An antibody Fv against a RelE/ParE family toxin

A surface that mixes acidic side chains, hydrophobic patches and exposed backbone poses a problem: a binder must cover the nonpolar parts while finding partners for the polar groups it takes out of water. Here that surface belongs to a RelE/ParE family toxin from a type II toxin-antitoxin system of Capnocytophaga.

The target sequence: MKVFWADTATYELEQTLSYWTIHNMSTTYSDKIHAEVVKAINEIKNNPDFSGRYITELRAYQKIILKGKFSLYYEIEEVDGEKIIHIIRFRSNKQKPLY

The starting Fv: VH: EVQLVQSGAEVKKPGASVKVSCKASGYNASFGVMHWVRQAPGQGLEWIGGILVVLDNPFYRRKFQGRVTMTADTSTSTVYMELSSLRSEDTAVYYCARATERVNTVLAYWGQGTLVTVSS VL: DVQVTQSPSSLSASVGDRVTITCRSSQSLLRRDGKNKLSWYLHKPGKAPQLLIYEASNRASGVPDRFSGSGSGTDFTLTISSLQPEDFATYYCQQGYYPPLTFGQGTKVEIK

In silico complex, binder last:
Amino acid sequence: MKVFWADTATYELEQTLSYWTIHNMSTTYSDKIHAEVVKAINEIKNNPDFSGRYITELRAYQKIILKGKFSLYYEIEEVDGEKIIHIIRFRSNKQKPLY
Amino acid sequence: EVQLVQSGAEVKKPGASVKVSCKASGYNASFGVMHWVRQAPGQGLEWIGGILVVLDNPFYRRKFQGRVTMTADTSTSTVYMELSSLRSEDTAVYYCARATERVNTVLAYWGQGTLVTVSS
Amino acid sequence: DVQVTQSPSSLSASVGDRVTITCRSSQSLLRRDGKNKLSWYLHKPGKAPQLLIYEASNRASGVPDRFSGSGSGTDFTLTISSLQPEDFATYYCQQGYYPPLTFGQGTKVEIK
Repeated sequence: MKVFWADTATYELEQTLSYWTIHNMSTTYSDKIHAEVVKAINEIKNNPDFSGRYITELRAYQKIILKGKFSLYYEIEEVDGEKIIHIIRFRSNKQKPLY
Repeated sequence: EVQLVQSGAEVKKPGASVKVSCKASGYNASFGVMHWVRQAPGQGLEWIGGILVVLDNPFYRRKFQGRVTMTADTSTSTVYMELSSLRSEDTAVYYCARATERVNTVLAYWGQGTLVTVSS
Repeated sequence: DVQVTQSPSSLSASVGDRVTITCRSSQSLLRRDGKNKLSWYLHKPGKAPQLLIYEASNRASGVPDRFSGSGSGTDFTLTISSLQPEDFATYYCQQGYYPPLTFGQGTKVEIK
């Protein structure tokens, strides 16, 4: 199962990790976020249809991580008979809702 | 500005493996997607794969799946591409190329290239 | 996979000429974010490729104004308004819509 990060999602993750490292003057929380993202990606790869909740308005799945603090948004695409997981957004759940 | 410096040229026999390094320096050197592109003699550019550096998350062109491994070491801002089971048609110049942090698939910065020669 | 095809494969031109190279994609490169995922590169022997245009029409930093890109969807054009001696090279288009990234076959621009 292949996972591809969209431009927006990559940027959002990197800005989140950078923000918390600078804000805390420590990598402790950013490393925790990083580990939770890696764990979530592995869970999505193992069971993409049931790892997240489908959001009809976005035509995408939401997987909530770190005790509700962040969400990964992803879609499942078939290309040439192969499934690809597209991570389309990464957001703090305290931000303005996407839907 | 990001600068990419690759490891030196290599000569290999068929069936061997090669591991090419690409060290990034400059602004946000550890972020973004690092791509690998090769050019065989007399041929155009061919994408091999890429890696989302911050997550050490590779993605490969299907024809290389099973023969290529890409890894990232964020502590040294270095990405590695290893190609195994080498054949004569793998003779090429191998480039690392980095996307910007906002556009994953635009190859804005390029390494100097690494010539890999596969011969009996 | 998304295929891109360039035309012409080669051309001969003189300094000062207007040069036009086209790139056609097997499917639309316009993504949901409103951006066309097409880039143009210049490549000279012995040197790394150099980004010229990204997202169809945006000039990369340090690229002279004589280079411009246009088009949307499946049809794209790179234009060099007045060819200079340093512009003799091979030009590639590249789609970045989704993996695998694919390049056109290249267009060699040679001195007449």

All structures and binding effects here come from computation, not measurement. Residues are numbered sequentially along each chain, without an antibody scheme.

In the starting model, heavy Leu55 lies against target Trp5, Leu13, His34 and Val37, and heavy Asn104 hydrogen-bonds to target Trp5, Asp7 and Thr10. Salt bridges join heavy Arg62, light Arg32 and light Lys37 to target Glu82, Glu75 and Asp7, respectively. Each design is made from, and compared with, the best so far, called the working design.

1. Light R31H with light Y98T: a better binder, by prediction. In CDR-L3, Tyr98 rests against target Val79, whereas the smaller Thr98 hydrogen-bonds to target Glu77 and His86. In CDR-L1, Arg31 grazes target His86, and His31 only brushes target Ala6. Elsewhere, heavy Asn57 gains a hydrogen bond to the target Val3 backbone, heavy Glu101 meets target Tyr11, and light Arg32 meets target Ile88, while light Asp1 loses its bond to target Asp80. The threonine's polar pairing plausibly helps, but neither change is tested alone. Both enter the working design.

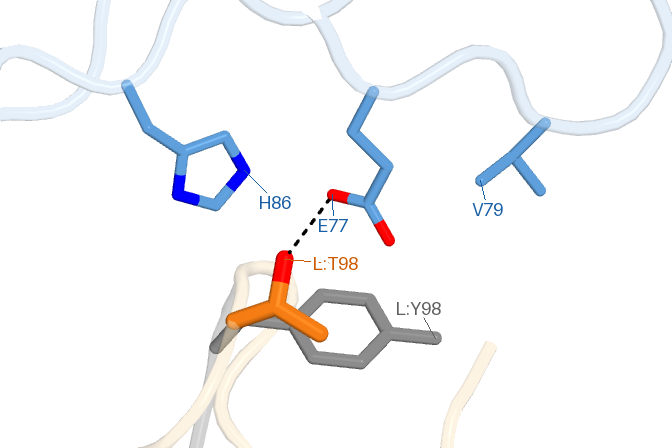
Light Y98T, with the old side chain gray, the new one orange, and target Glu77, Val79 and His86 blue. In every panel, a dashed line is a polar contact in that particular model; the text follows the consensus of the predictions, so the two can differ.

2. Swapped into the working design, light R32M is predicted to impair binding severely. Arg32 forms a salt bridge with target Glu75, hydrogen-bonds to the target Leu58 backbone and lies along target Ile88. With methionine, the Fv cannot be placed reliably on the target. Methionine is long and flexible but has no charge or side-chain donor, which suggests that arginine's polar end is what matters.

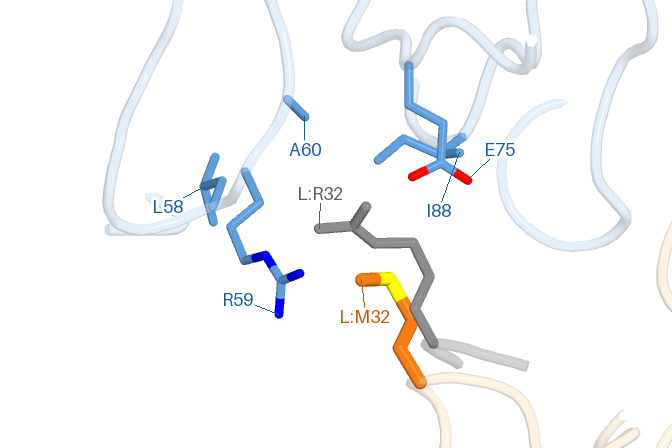
Light R32M, laid onto the earlier design's pose, with target Leu58, Glu75 and Ile88.

3. With heavy V54L and heavy N57D present, the hold on the target is expected to loosen greatly. In CDR-H2, Val54 bonds through its backbone to target His34, and Asn57 bonds to the backbone of target Val3. The variant gives no trustworthy bound structure. Leucine may alter the loop's shape, and aspartate lacks asparagine's amide donor, but their effects cannot be separated.

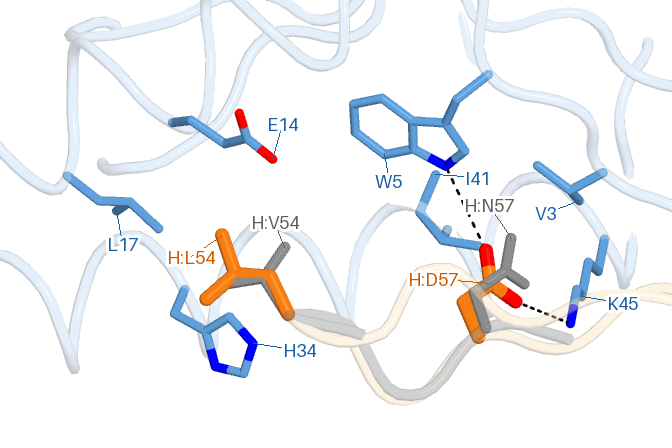
Heavy V54L and N57D with target residues including Val3, Trp5, Glu14 and His34.

4. For the variant with heavy F59D and heavy V103K, the modelled interface binds worse. Phe59 of CDR-H2 covers target Lys2, Val3, Phe4 and Ile84, of which Asp59 retains only Lys2. In CDR-H3, Val103 sits against target Asp7, which Lys103 scarcely reaches. Heavy Asn57 and light Arg32 also lose their bonds to the target backbone. Putting a carboxylate on a largely nonpolar patch is a likely cost, though the lysine may contribute.

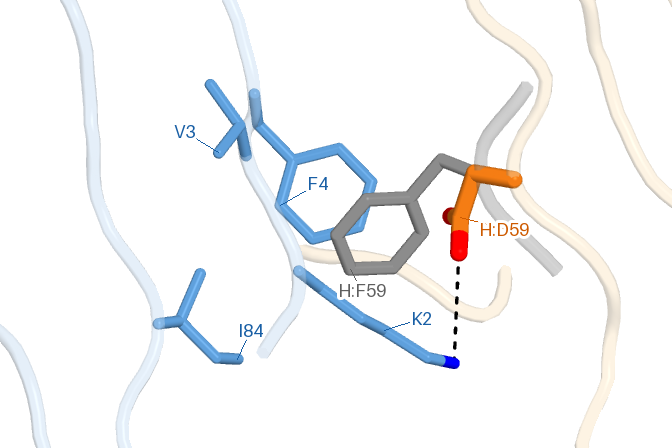
Heavy F59D with target Lys2, Val3, Phe4 and Ile84.

5. Light H31L is evaluated for its effect on binding, and the prediction is strongly unfavorable. His31 makes only glancing contact with target Ala6, and Leu31 has no consistent partner. The neighboring light Arg32 loses its packing against target Ile88, so position 31 may help arrange the loop. These small differences do not account for the size of the loss.

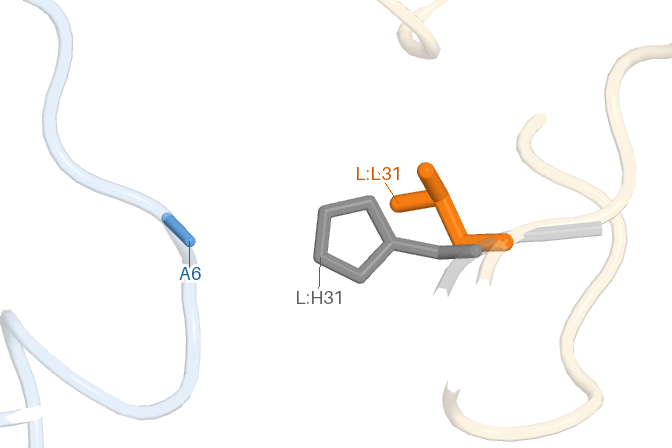
Light H31L with target Ala6.

6. Introduced into the working design, light R32S is a major setback for predicted binding. No dependable model of the complex emerges. Serine can donate a hydrogen bond, but it is uncharged and presumably too short to span target Leu58, Glu75 and Ile88 as arginine does. Read alongside methionine, it suggests that neither length nor polarity alone suffices.

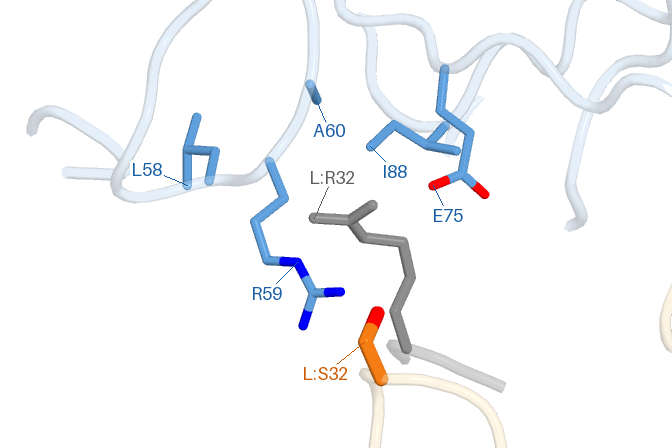
Light R32S, laid onto the earlier design's pose, with target Leu58, Glu75 and Ile88.

7. Light D33A: a far worse binder in the computation. Asp33 of CDR-L1 sits near target Asp7, so removing its charge might be expected to relieve repulsion. Yet the alanine variant has no well-defined position on the target. The contacts do not explain this, although the aspartate may support the loop that presents light Arg32.

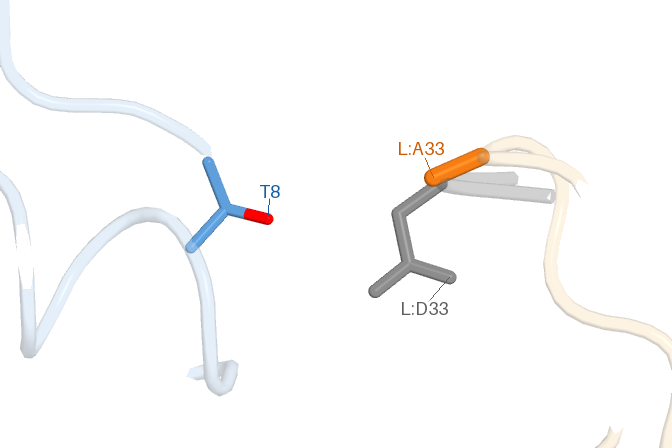
Light D33A, laid onto the earlier design's pose, with target Thr8.

8. Made in the working design, the heavy V54S change sharply impairs predicted binding. Val54 bonds to target His34 through its backbone, which serine could do in principle, but the variant's binding mode is left uncertain. Valine's compact, branched, nonpolar shape may help seat CDR-H2, a reading that also fits the leucine in design 3.

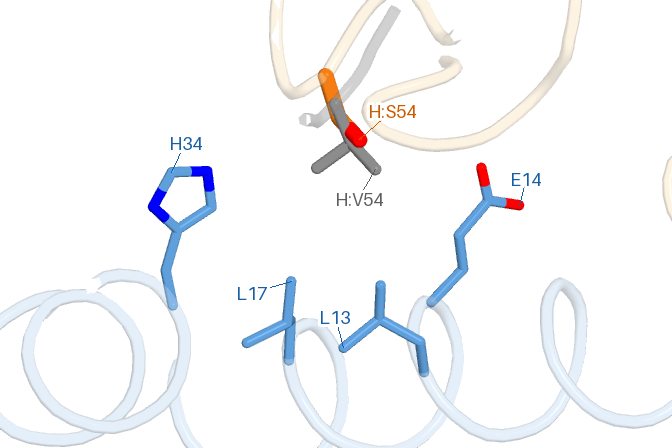
Heavy V54S, laid onto the earlier design's pose, with target Leu13, Glu14, Leu17 and His34.

9. Provided heavy G32A and light D33F are present, the computed hold on the target loosens greatly. Gly32 of CDR-H1 bonds through its backbone to target Glu14, while light Asp33 lies near target Asp7. No new contacts can be assigned with confidence. A methyl group may crowd the glycine's position, but replacing Asp33 is already costly in design 7, so the heavy change cannot be judged separately.

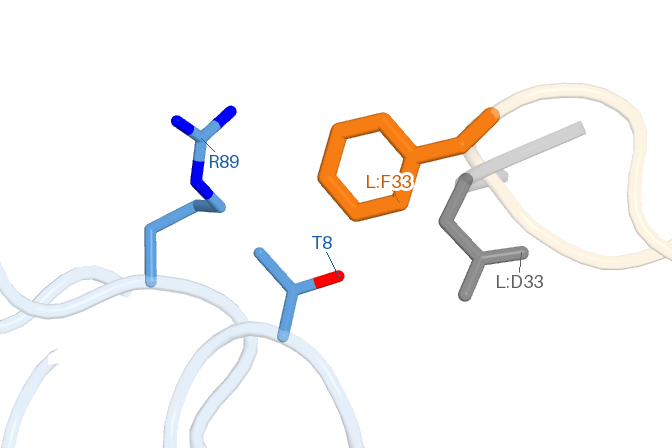
Light D33F, laid onto the earlier design's pose, with target Thr8 and Arg89.

10. Heavy E101P is assessed, and the predicted effect is highly unfavorable. Glu101 of CDR-H3 leans on target Tyr11, whereas Pro101 merely skims target Glu14. Proline also restricts the backbone and removes its amide hydrogen, so the cost may combine lost packing with an altered loop.

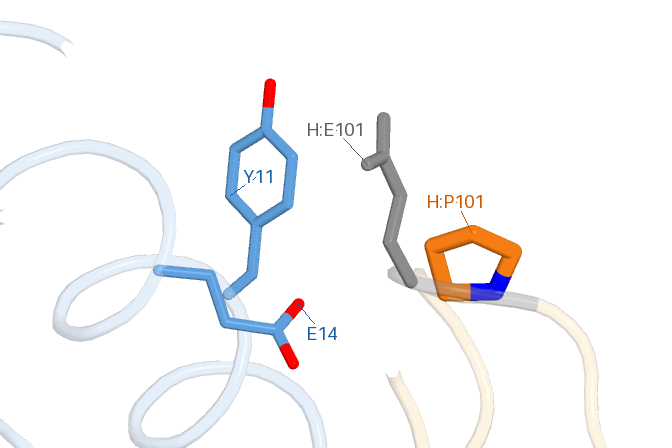
Heavy E101P with target Tyr11 and Glu14.

11. Introduced into the working design, heavy V103R is an improvement for predicted binding. Val103 packs against target Asp7, while Arg103 touches it only lightly, and heavy Asn104 also loses its packing there. Direct contacts therefore do not explain the gain. A positive charge near this acidic residue may help at longer range, although no salt bridge to Arg103 appears. Any similar benefit from lysine in design 4 could have been masked by heavy F59D. Arg103 joins the working design.

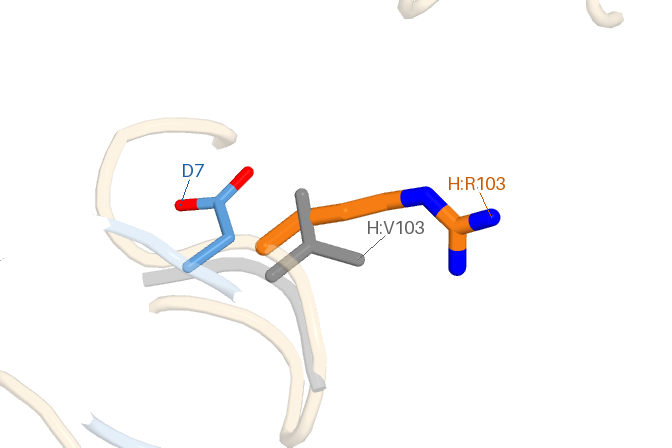
Heavy V103R with target Asp7.

12. For the heavy N104Q variant, the interface is predicted to bind far worse. Asn104 hydrogen-bonds to the target Trp5 backbone, bonds through its own backbone to target Asp7, and both bonds to and packs against target Thr10. Gln104 keeps the Trp5 and Asp7 bonds and now presses against target Phe4 and Asp7, but loses Thr10. The extra methylene apparently spoils the spacing that lets the amide serve Trp5 and Thr10 together.

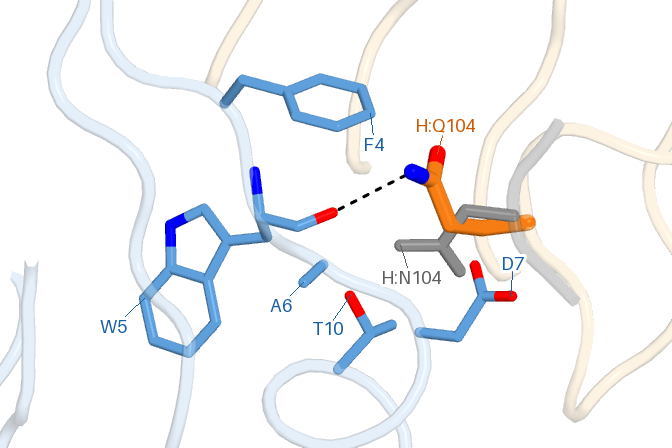
Heavy N104Q with target Phe4, Trp5, Asp7 and Thr10.

13. Heavy L55V with heavy N57S: a much worse binder, by prediction. Leu55 fits against target Trp5, Leu13, His34 and Val37, while the shorter Val55 only brushes these and Val38. Ser57 grazes target Trp5 and lacks Asn57's bond to the target Val3 backbone. Heavy Glu101 also ends up near the like charge of target Glu14. Both replacements seem to fall short of their partners, though their shares of the loss are unknown.

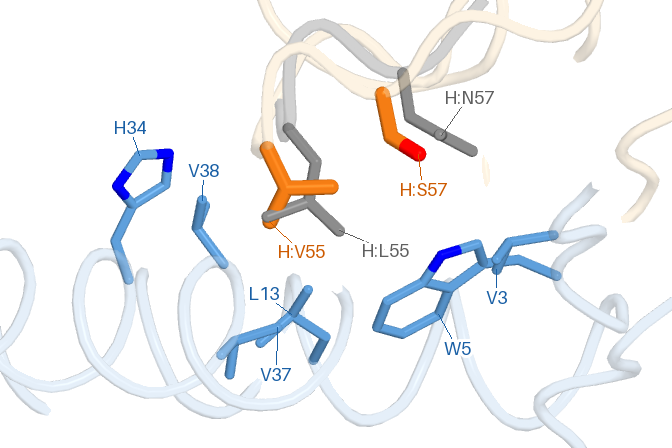
Heavy L55V and N57S with target Val3, Trp5, Leu13, His34, Val37 and Val38.

14. Swapped into the working design, light T98H leaves predicted binding about the same. Like threonine, histidine bonds to and lies against target Glu77, but it lacks the bond to target His86. Heavy Phe59 gains packing with target Lys2, Val3 and Ile84, while heavy Thr105 loses target Phe4 and light Arg32 loses target Leu58 and Ile88. These shifts may roughly cancel. Thr98 stays.

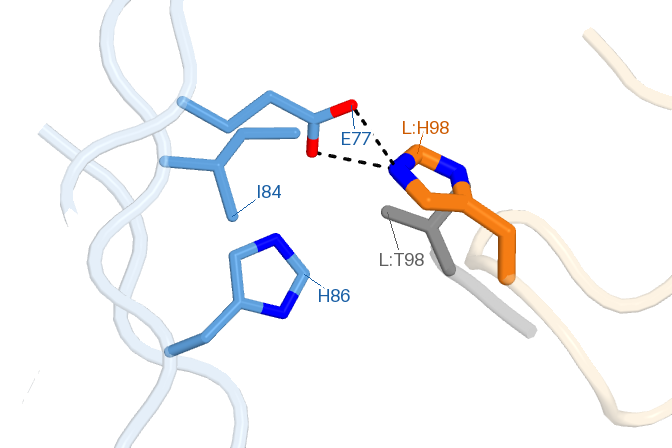
Light T98H with target Glu77, Ile84 and His86.

15. With heavy N104V and heavy T105S in place, the hold on the target is expected to weaken drastically. Asn104 ties CDR-H3 to target Trp5, Asp7 and Thr10, and Thr105 rests on target Phe4. The variant's placement is too uncertain to interpret. Valine cannot supply the amide's hydrogen bonds, and serine lacks threonine's methyl group, so either or both may be responsible.

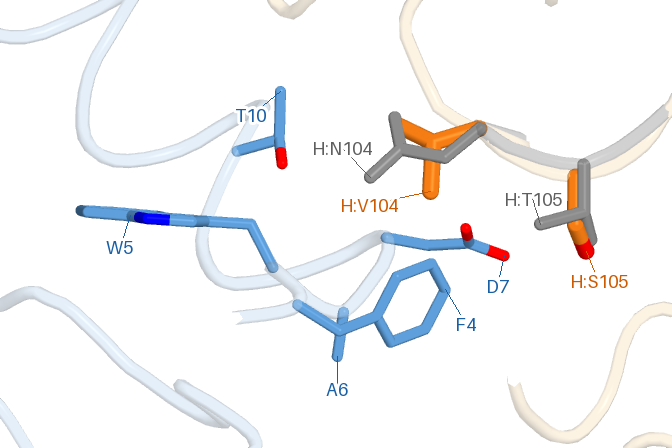
Heavy N104V and T105S, laid onto the earlier design's pose, with target Phe4, Trp5, Asp7 and Thr10.

The best of the series is design 11, which carries light R31H, light Y98T and heavy V103R. It is predicted to bind far better than the start, and its interface is modelled with moderate confidence.

Its sequence: VH: EVQLVQSGAEVKKPGASVKVSCKASGYNASFGVMHWVRQAPGQGLEWIGGILVVLDNPFYRRKFQGRVTMTADTSTSTVYMELSSLRSEDTAVYYCARATERRNTVLAYWGQGTLVTVSS VL: DVQVTQSPSSLSASVGDRVTITCRSSQSLLHRDGKNKLSWYLHKPGKAPQLLIYEASNRASGVPDRFSGSGSGTDFTLTISSLQPEDFATYYCQQGYTPPLTFGQGTKVEIK

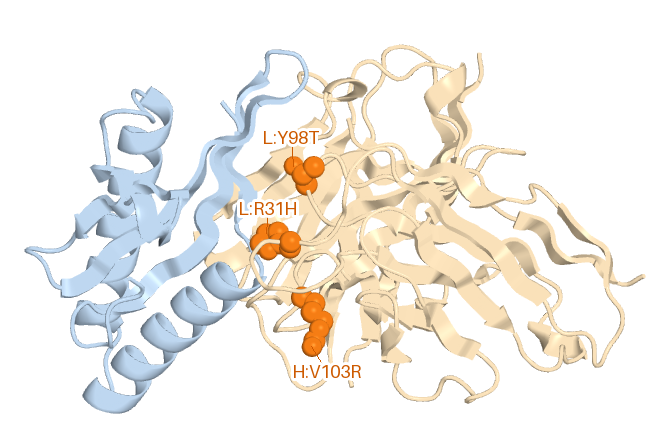
The whole final complex, with the target pale blue, the binder pale orange, and side chains that differ from the start as orange spheres.

The predictions favor side chains matched to this target in both reach and chemistry. The clearest cases are arginine at light 32, for target Glu75, and the short amide of asparagine at heavy 104, for target Trp5 and Thr10. Paired changes also point to leucine at heavy 55 and an aromatic ring at heavy 59 for the nonpolar patches, and to asparagine at heavy 57 for the exposed backbone. At light 98, threonine and histidine serve about equally as hydrogen-bond partners for target Glu77. At heavy 103, beside target Asp7, arginine is preferred to valine.

The predictions argue against shortening the hydrophobic contacts, putting a charge on them, or placing proline at heavy 101. They also favor keeping heavy Val54, light His31 and light Asp33, whose replacement is costly even though their contacts look backbone-only, marginal or repulsive.